# Design review: a minibinder against an MgsA AAA+ ATPase C-terminal domain-containing protein

Target, from Biomphalaria glabrata, possibly a single domain of the protein: MRGSDASAALYWMTRMLEGGENPLFIARRLVIFASEDIGLADPAALNLAVATHQACQFIGMPECNLNLAHCVIYLARAPKSTEVLQALQAARKCVQSHQGALPPVPLHLRNAPNKFLKNLGNDLL

Starting minibinder, 63 residues: PSWRELPPEERRRLRQAAYQLQFRYHLMGGEAARRRAEAKHRRRGDLEQFREALREILEEAAR

Co-folded model of the target and the binder:
Amino acid sequence: MRGSDASAALYWMTRMLEGGENPLFIARRLVIFASEDIGLADPAALNLAVATHQACQFIGMPECNLNLAHCVIYLARAPKSTEVLQALQAARKCVQSHQGALPPVPLHLRNAPNKFLKNLGNDLL
Amino acid sequence: PSWRELPPEERRRLRQAAYQLQFRYHLMGGEAARRRAEAKHRRRGDLEQFREALREILEEAAR
């Protein structure tokens, strides 16, 4: 299985760090990755990534390498889903397609009752 | 300009970007990560230099 390879990911992370990469930049990317590519498939992933970023700020290099490695291994093994990213992109497309030549709020959404607007979620689409 | 003609700072930036691609590729992204990286560097106008940097780091890793 070659899709997620914790050992290879750690190798390239090490090359980044040896090349002078800021460990907080790596940790920041892991936080984004936890939502973009893991999302609801493993809700704990985002918490670990944020904790990793905080640990890197407290400890710094070289010791925060272990915090980064811990997070990388977890994320590499976690089940993956892009459904949060896809849902966000769909919502953005909907907004953008109505803002081009039309008012910012489509007419069918402007007619929604106030109580429905307060409970907005999938009903917007 | 060719890869060798780039300033040292630009070569370093592209090498780090290539390391980042390989990191994301193996973490989970696979071909999607590669396509995103190439689209980014196409927009920046440095896609060919990025591919050269990527080739170089892969050759170094294979040694």

The site was largely helical. Target Ala9, Met13, Met16, Ile26, Leu30, Phe33 and Val72 formed a hydrophobic patch, bordered by target Trp12, Arg15, Glu21, Arg29, Asp37 and the N-terminal loop. Binder helix 1 ran across this surface, while helix 3 met target Tyr11, Trp12 and Arg15.

All structures and effects described here were computed, and none was measured. Each variant was built on the best design up to that point, called the baseline, and compared with it. Substitutions always refer to the binder.

## Helix 1 beside target Met16

With Gln16Met and Leu21Met, binding to the target was predicted to improve. Binder Gln16 had hydrogen-bonded to target Glu21 and the backbone of target Met16. Methionine gave up those bonds and lay against target Met16, Gly19 and Glu21, suggesting that nonpolar coverage suited this edge. Binder position 21 made no lasting target contact before or after, so position 16 was the likelier contributor, though neither was tested alone. Both substitutions entered the baseline.

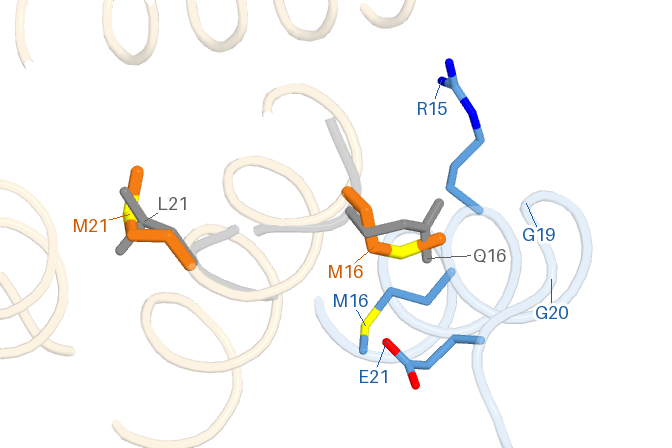
Gln16Met and Leu21Met, with old side chains in gray, new ones in orange, and target residues including Met16, Gly19 and Glu21 in blue. Here and below, any dashes link polar atoms that lie close in one sampled model; the text follows the consensus of the predictions, so the two can differ.

The Tyr19Phe variant was predicted to bind more strongly. Both rings rested on target Trp12, Arg15 and Met16, but phenylalanine lacked the hydroxyl and made no hydrogen bond to target Arg15. That bond may not have repaid the cost of stripping water from the hydroxyl. Phe19 was kept in the binder.

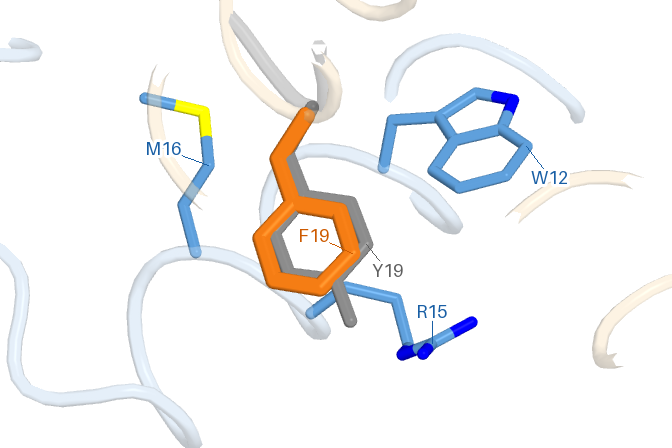
Tyr19Phe beside target Trp12, Arg15 and Met16.

## The charged rim

Together, Gln20Leu and Glu60Arg greatly decreased the modelled affinity. Binder Gln20 had touched target Met16 and Phe25 and hydrogen-bonded to target Glu21, whereas leucine touched target Met16 and Arg29. On helix 3, binder Glu60 had formed a salt bridge with target Arg15, and the arginine replacing it found no steady partner. The charge reversal was a plausible cause, although its effect was not isolated. The baseline stood.

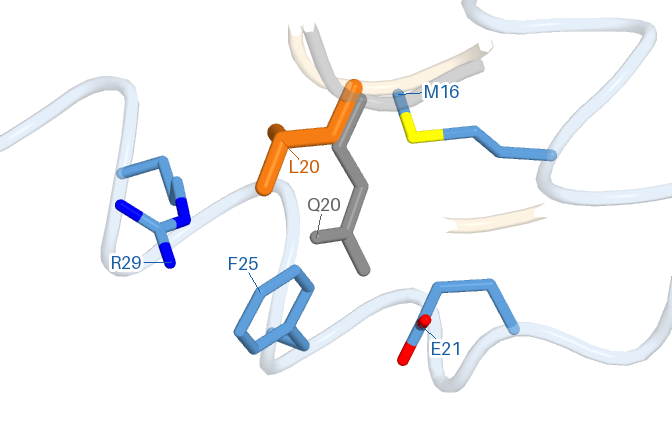
Gln20Leu among target Met16, Glu21, Phe25 and Arg29.

The Arg15His and Arg36Gly mutant was expected to bind far less avidly than the baseline. Histidine relieved a close approach between binder Arg15 and target Arg15 but made no stable contact itself. Glycine removed the salt bridge from binder Arg36 to target Glu36 and, being flexible, may also have loosened helix 2. Neither substitution was retained.

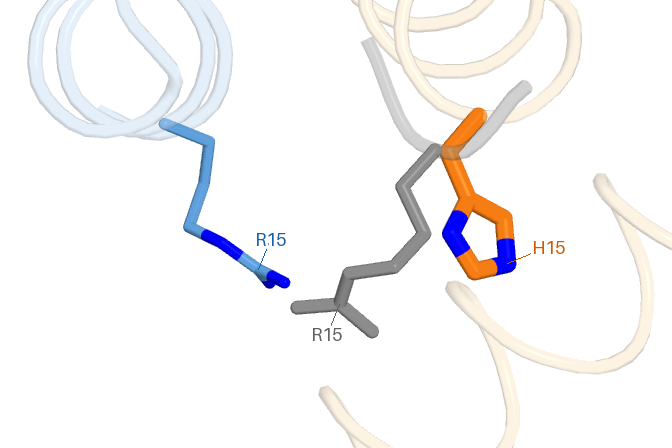
Arg15His in the binder, opposite target Arg15.

## The hydrophobic patch and its borders

When His26Ser and Leu27Trp were made, predicted binding was severely compromised. Binder His26 had covered target Ala8 and Ala9 and shared a backbone hydrogen bond with target Asp5; serine kept only the Ala8 contact. Tryptophan reached beyond leucine's partners, target Phe33 and Ala76, to target Met1, Ala9, Leu30, Val72 and Leu75. This wider reach perhaps crowded the site, or failed to offset the losses next door. The pair was dropped.

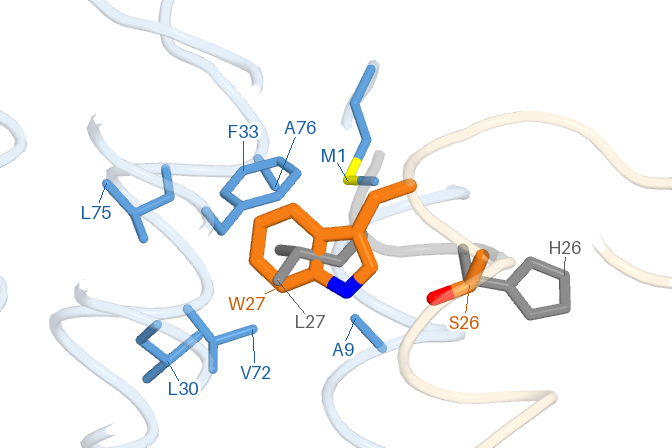
Leu27Trp and His26Ser, with target residues including Ala9, Leu30, Phe33 and Val72.

The Met16Thr and Gln22Leu variant was computed to bind much less strongly and was set aside. The short threonine only grazed target Glu21, leaving target Met16 and Gly19, and binder Gln20 lost its contact with target Met16 and its bond to target Glu21. Leucine met target Trp12 as glutamine had. The contact changes therefore pointed toward binder position 16, without proving it responsible.

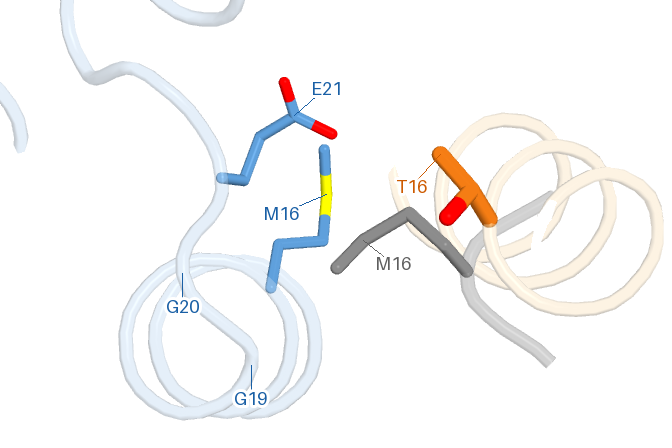
Met16Thr in the binder, near target Met16, Gly19, Gly20 and Glu21.

Combining Phe23Leu with Leu27Tyr sharply lowered the predicted affinity, and the binder adopted a different pose. Binder Phe23 had nestled among target Ala9, Met13, Met16, Ile26, Leu30 and Val72, while leucine reached target Ala9, Leu30 and Phe33. Tyrosine lay against target Phe33, Asp37 and Lys80 and hydrogen-bonded to that aspartate. The loss of an aromatic anchor, the new polar ring, or both could have moved the binder. The baseline was unchanged.

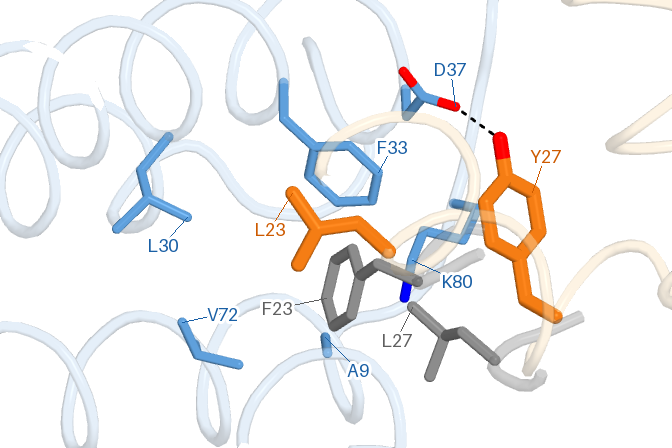
Phe23Leu and Leu27Tyr near target Ala9, Leu30, Phe33, Asp37 and Lys80, with the old binder laid onto the new pose.

## From target Arg15 to Asp5

The Glu60Asn mutant was expected to bind much less avidly than the baseline and was not kept. The shorter, neutral asparagine lost the salt bridge to target Arg15 and gained no steady contact, and the pose shifted. As a single substitution, it showed that binder Glu60 mattered in the model, probably because its charge pair held helix 3 in position.

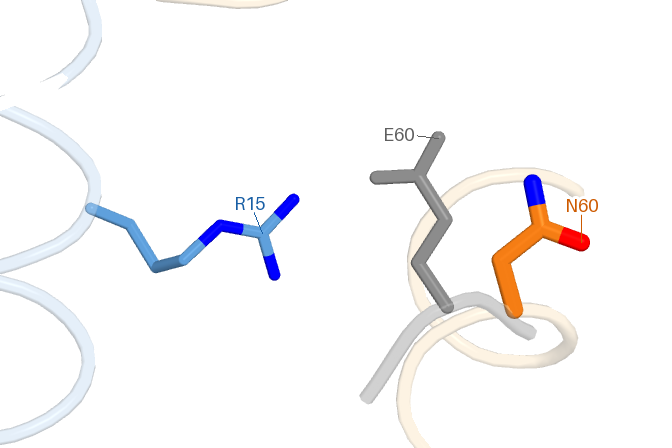
Glu60Asn opposite target Arg15.

With His26Tyr and Glu60Asp in place, modelled binding was weakened. Tyrosine touched target Ala8, Ala9 and Trp12, but the backbone bond to target Asp5 disappeared. Aspartate preserved the salt bridge to target Arg15, which may explain why the setback was milder than with asparagine. Either the missing bond or the shorter acid could have accounted for the loss, and neither substitution went forward.

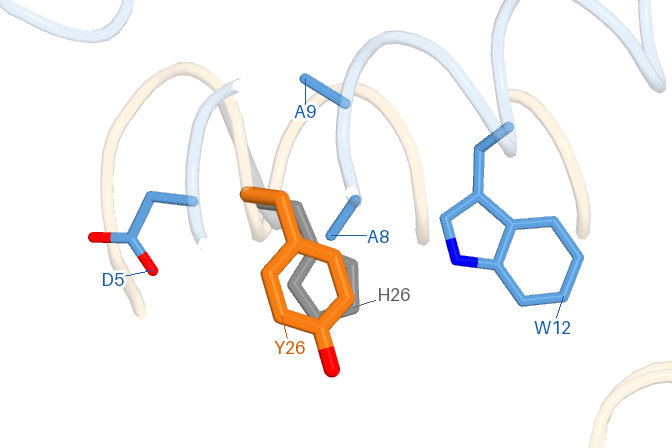
His26Tyr beside target Asp5, Ala8, Ala9 and Trp12.

The His26Ile and Arg36Val substitutions greatly reduced the computed affinity and were discarded. Isoleucine touched target Asp5, Ala8 and Ala9 but, like serine and tyrosine, lacked the backbone bond. Histidine may thus have helped to position the main chain. Valine exchanged the salt bridge with target Glu36 for contact with target Leu125, a second possible cost.

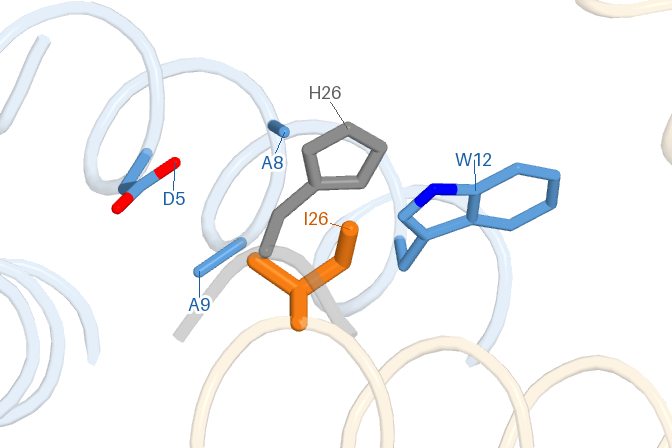
His26Ile with target Asp5, Ala8, Ala9 and Trp12.

## Across the target's helical face

The Gln20Ser mutant was expected to bind about as well as the baseline, which stayed in place. Serine still touched target Met16 but lost the contact with target Phe25 and the hydrogen bond to target Glu21. Those interactions apparently added little, as often happens where water competes for a polar group.

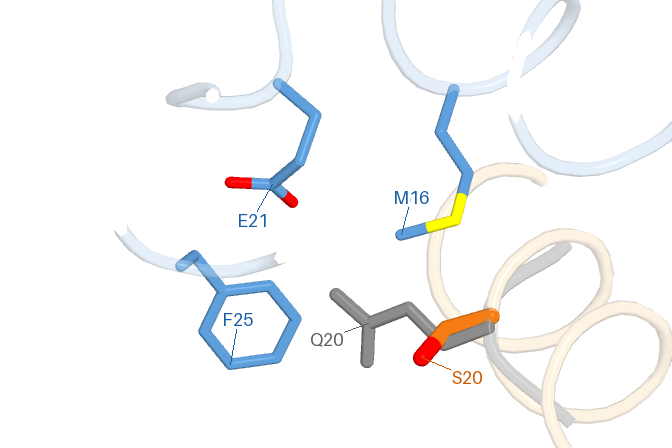
Gln20Ser near target Met16, Glu21 and Phe25.

When Phe23Met and Ile57Met were introduced, predicted binding suffered greatly. Binder Met23 retained target Ala9, Met13 and Leu30 but no longer reached target Met16, Ile26 or Val72. Binder Gln20 also switched its hydrogen bond from target Glu21 to target Arg29, while binder position 57 stayed on target Trp12. As with leucine, a smaller side chain seemed to fill the patch less well than phenylalanine, though both variants carried a second substitution. The baseline held.

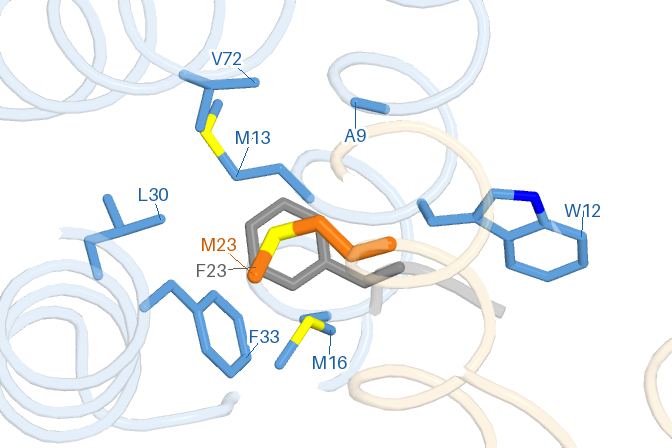
Phe23Met among target Ala9, Met13, Met16, Leu30 and Val72.

The Met16Glu and Arg24Phe variant was predicted to bind far less strongly. Glutamate lost all of methionine's contacts, plausibly because target Glu21 repelled it. Phenylalanine replaced a like-charge approach to target Arg29 with packing, and binder Arg36 gained a salt bridge to target Asp37. These apparent gains did not rescue the pair, which was left behind.

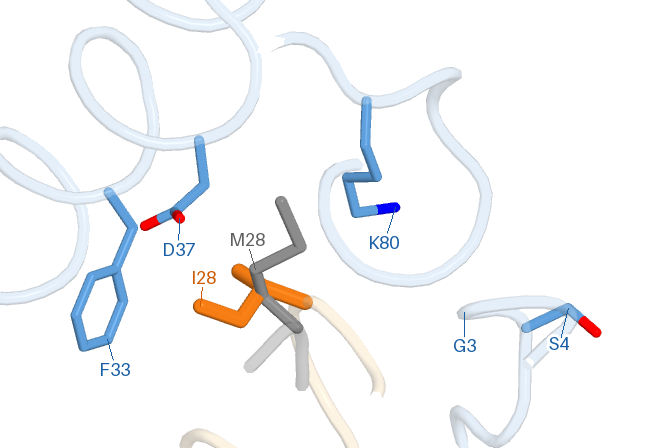
Met16Glu in the binder, beside target Met16, Gly19 and Glu21.

Pairing Met28Ile with Leu58Tyr steeply decreased the modelled affinity, so neither was adopted. Isoleucine kept methionine's partners, target Phe33, Asp37 and Lys80, whereas tyrosine lost leucine's contact with target Trp12. The larger ring may have fitted poorly there, although a β-branched isoleucine could also have strained the end of helix 1.

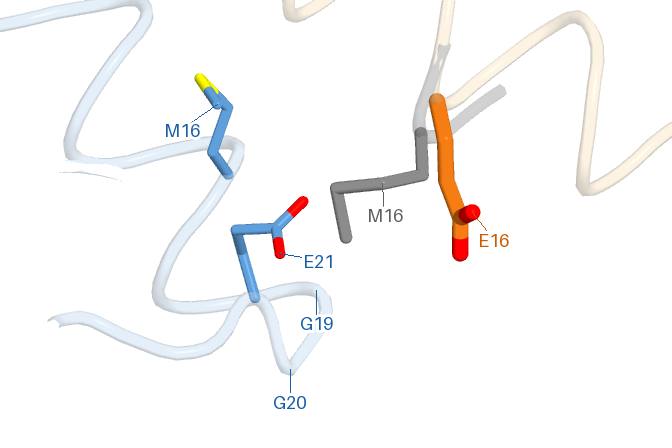
Met28Ile with target Gly3, Ser4, Phe33, Asp37 and Lys80.

The Phe19Met and Met28Glu mutant was expected to bind more avidly than the baseline, and both substitutions were carried forward. Binder Met19 met target Trp12, Arg15 and Met16, just as phenylalanine had. Binder Glu28 retained target Phe33 but lost target Asp37 and Lys80, and formed no salt bridge. The contacts did not explain the gain, and neither substitution could be credited alone.

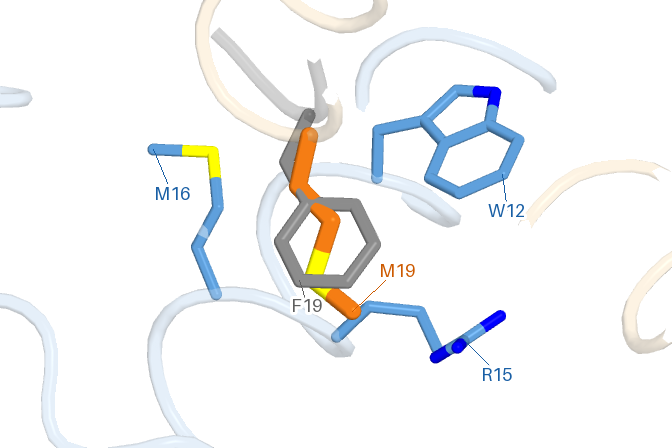
Phe19Met against target Trp12, Arg15 and Met16.

## The target's N-terminal loop

With Tyr25Val and Gly29Gln, predicted binding was badly compromised, and the binder could not be placed reliably. In the baseline, binder Tyr25 had lain against target Arg2 and hydrogen-bonded to it, including through the backbone. Binder Gly29, in the loop after helix 1, had only brushed target Met1 through Ser4. The new contacts could not be assessed, and the variant was dropped.

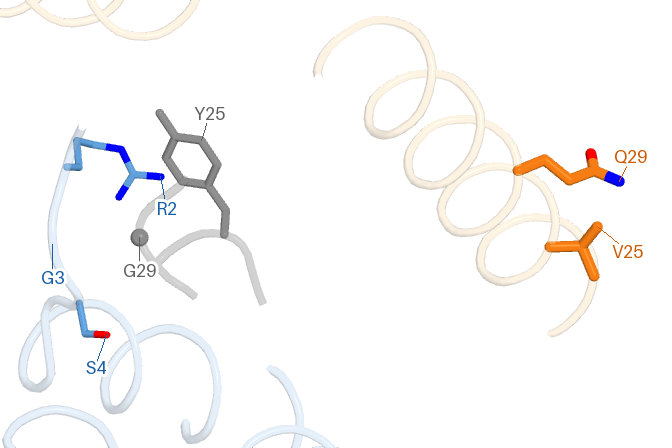
Gly29Gln and Tyr25Val near target Arg2, Gly3 and Ser4, with the variant laid onto the earlier design's pose.

The Gly29Asn variant was computed to bind far less strongly, again without a dependable pose, and was not retained. Since glycine had made so little contact, its value probably lay in allowing a tight backbone turn or leaving room for the target's loop. Either reading also fitted the preceding glutamine variant.

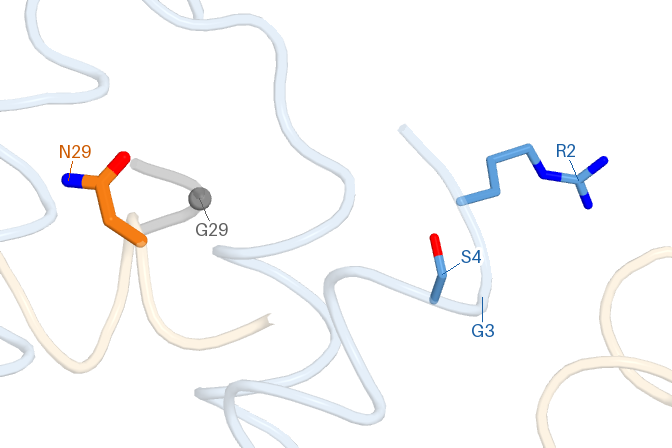
Gly29Asn beside target Arg2, Gly3 and Ser4.

## The interface as a whole

The best design carried Gln16Met, Tyr19Met (by way of phenylalanine), Leu21Met and Met28Glu. It was predicted to bind far better than the starting design, with a confidently modelled interface.

Final sequence: PSWRELPPEERRRLRMAAMQMQFRYHLEGGEAARRRAEAKHRRRGDLEQFREALREILEEAAR

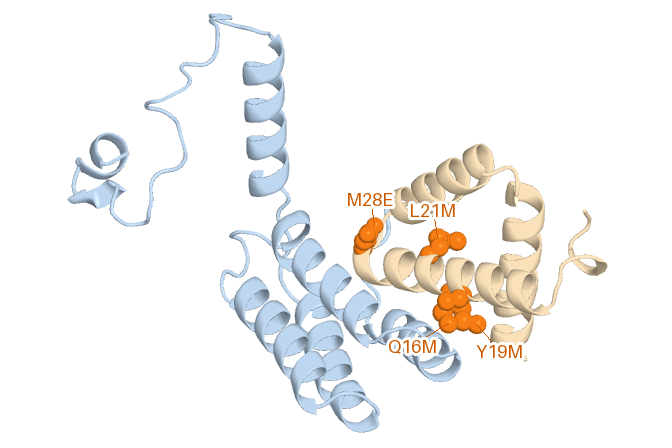
The final complex, with the target in pale blue, the binder in pale orange and side chains that differ from the start as orange spheres.

The predictions favored a nonpolar face on binder helix 1: phenylalanine at 23 in the hydrophobic patch, methionine at 16 over target Met16 and Gly19, and methionine or phenylalanine at 19 against target Trp12. Around that face they favored binder Glu60 paired with target Arg15, and binder Gly29 just past the helix, each supported by a single substitution. Keeping binder Tyr25, His26, Leu27, Arg36 and Leu58 was also favored, though that evidence, like the case for positions 16 and 23, came from paired substitutions. Binder position 20 tolerated serine, and position 28 accepted glutamate alongside Met19.

The predictions argued against a neutral or positive residue at binder position 60, a short polar or acidic one at 16, a smaller one at 23, and an added side chain at 29. Extra contacts and hydrogen bonds were, on their own, a poor guide to predicted affinity.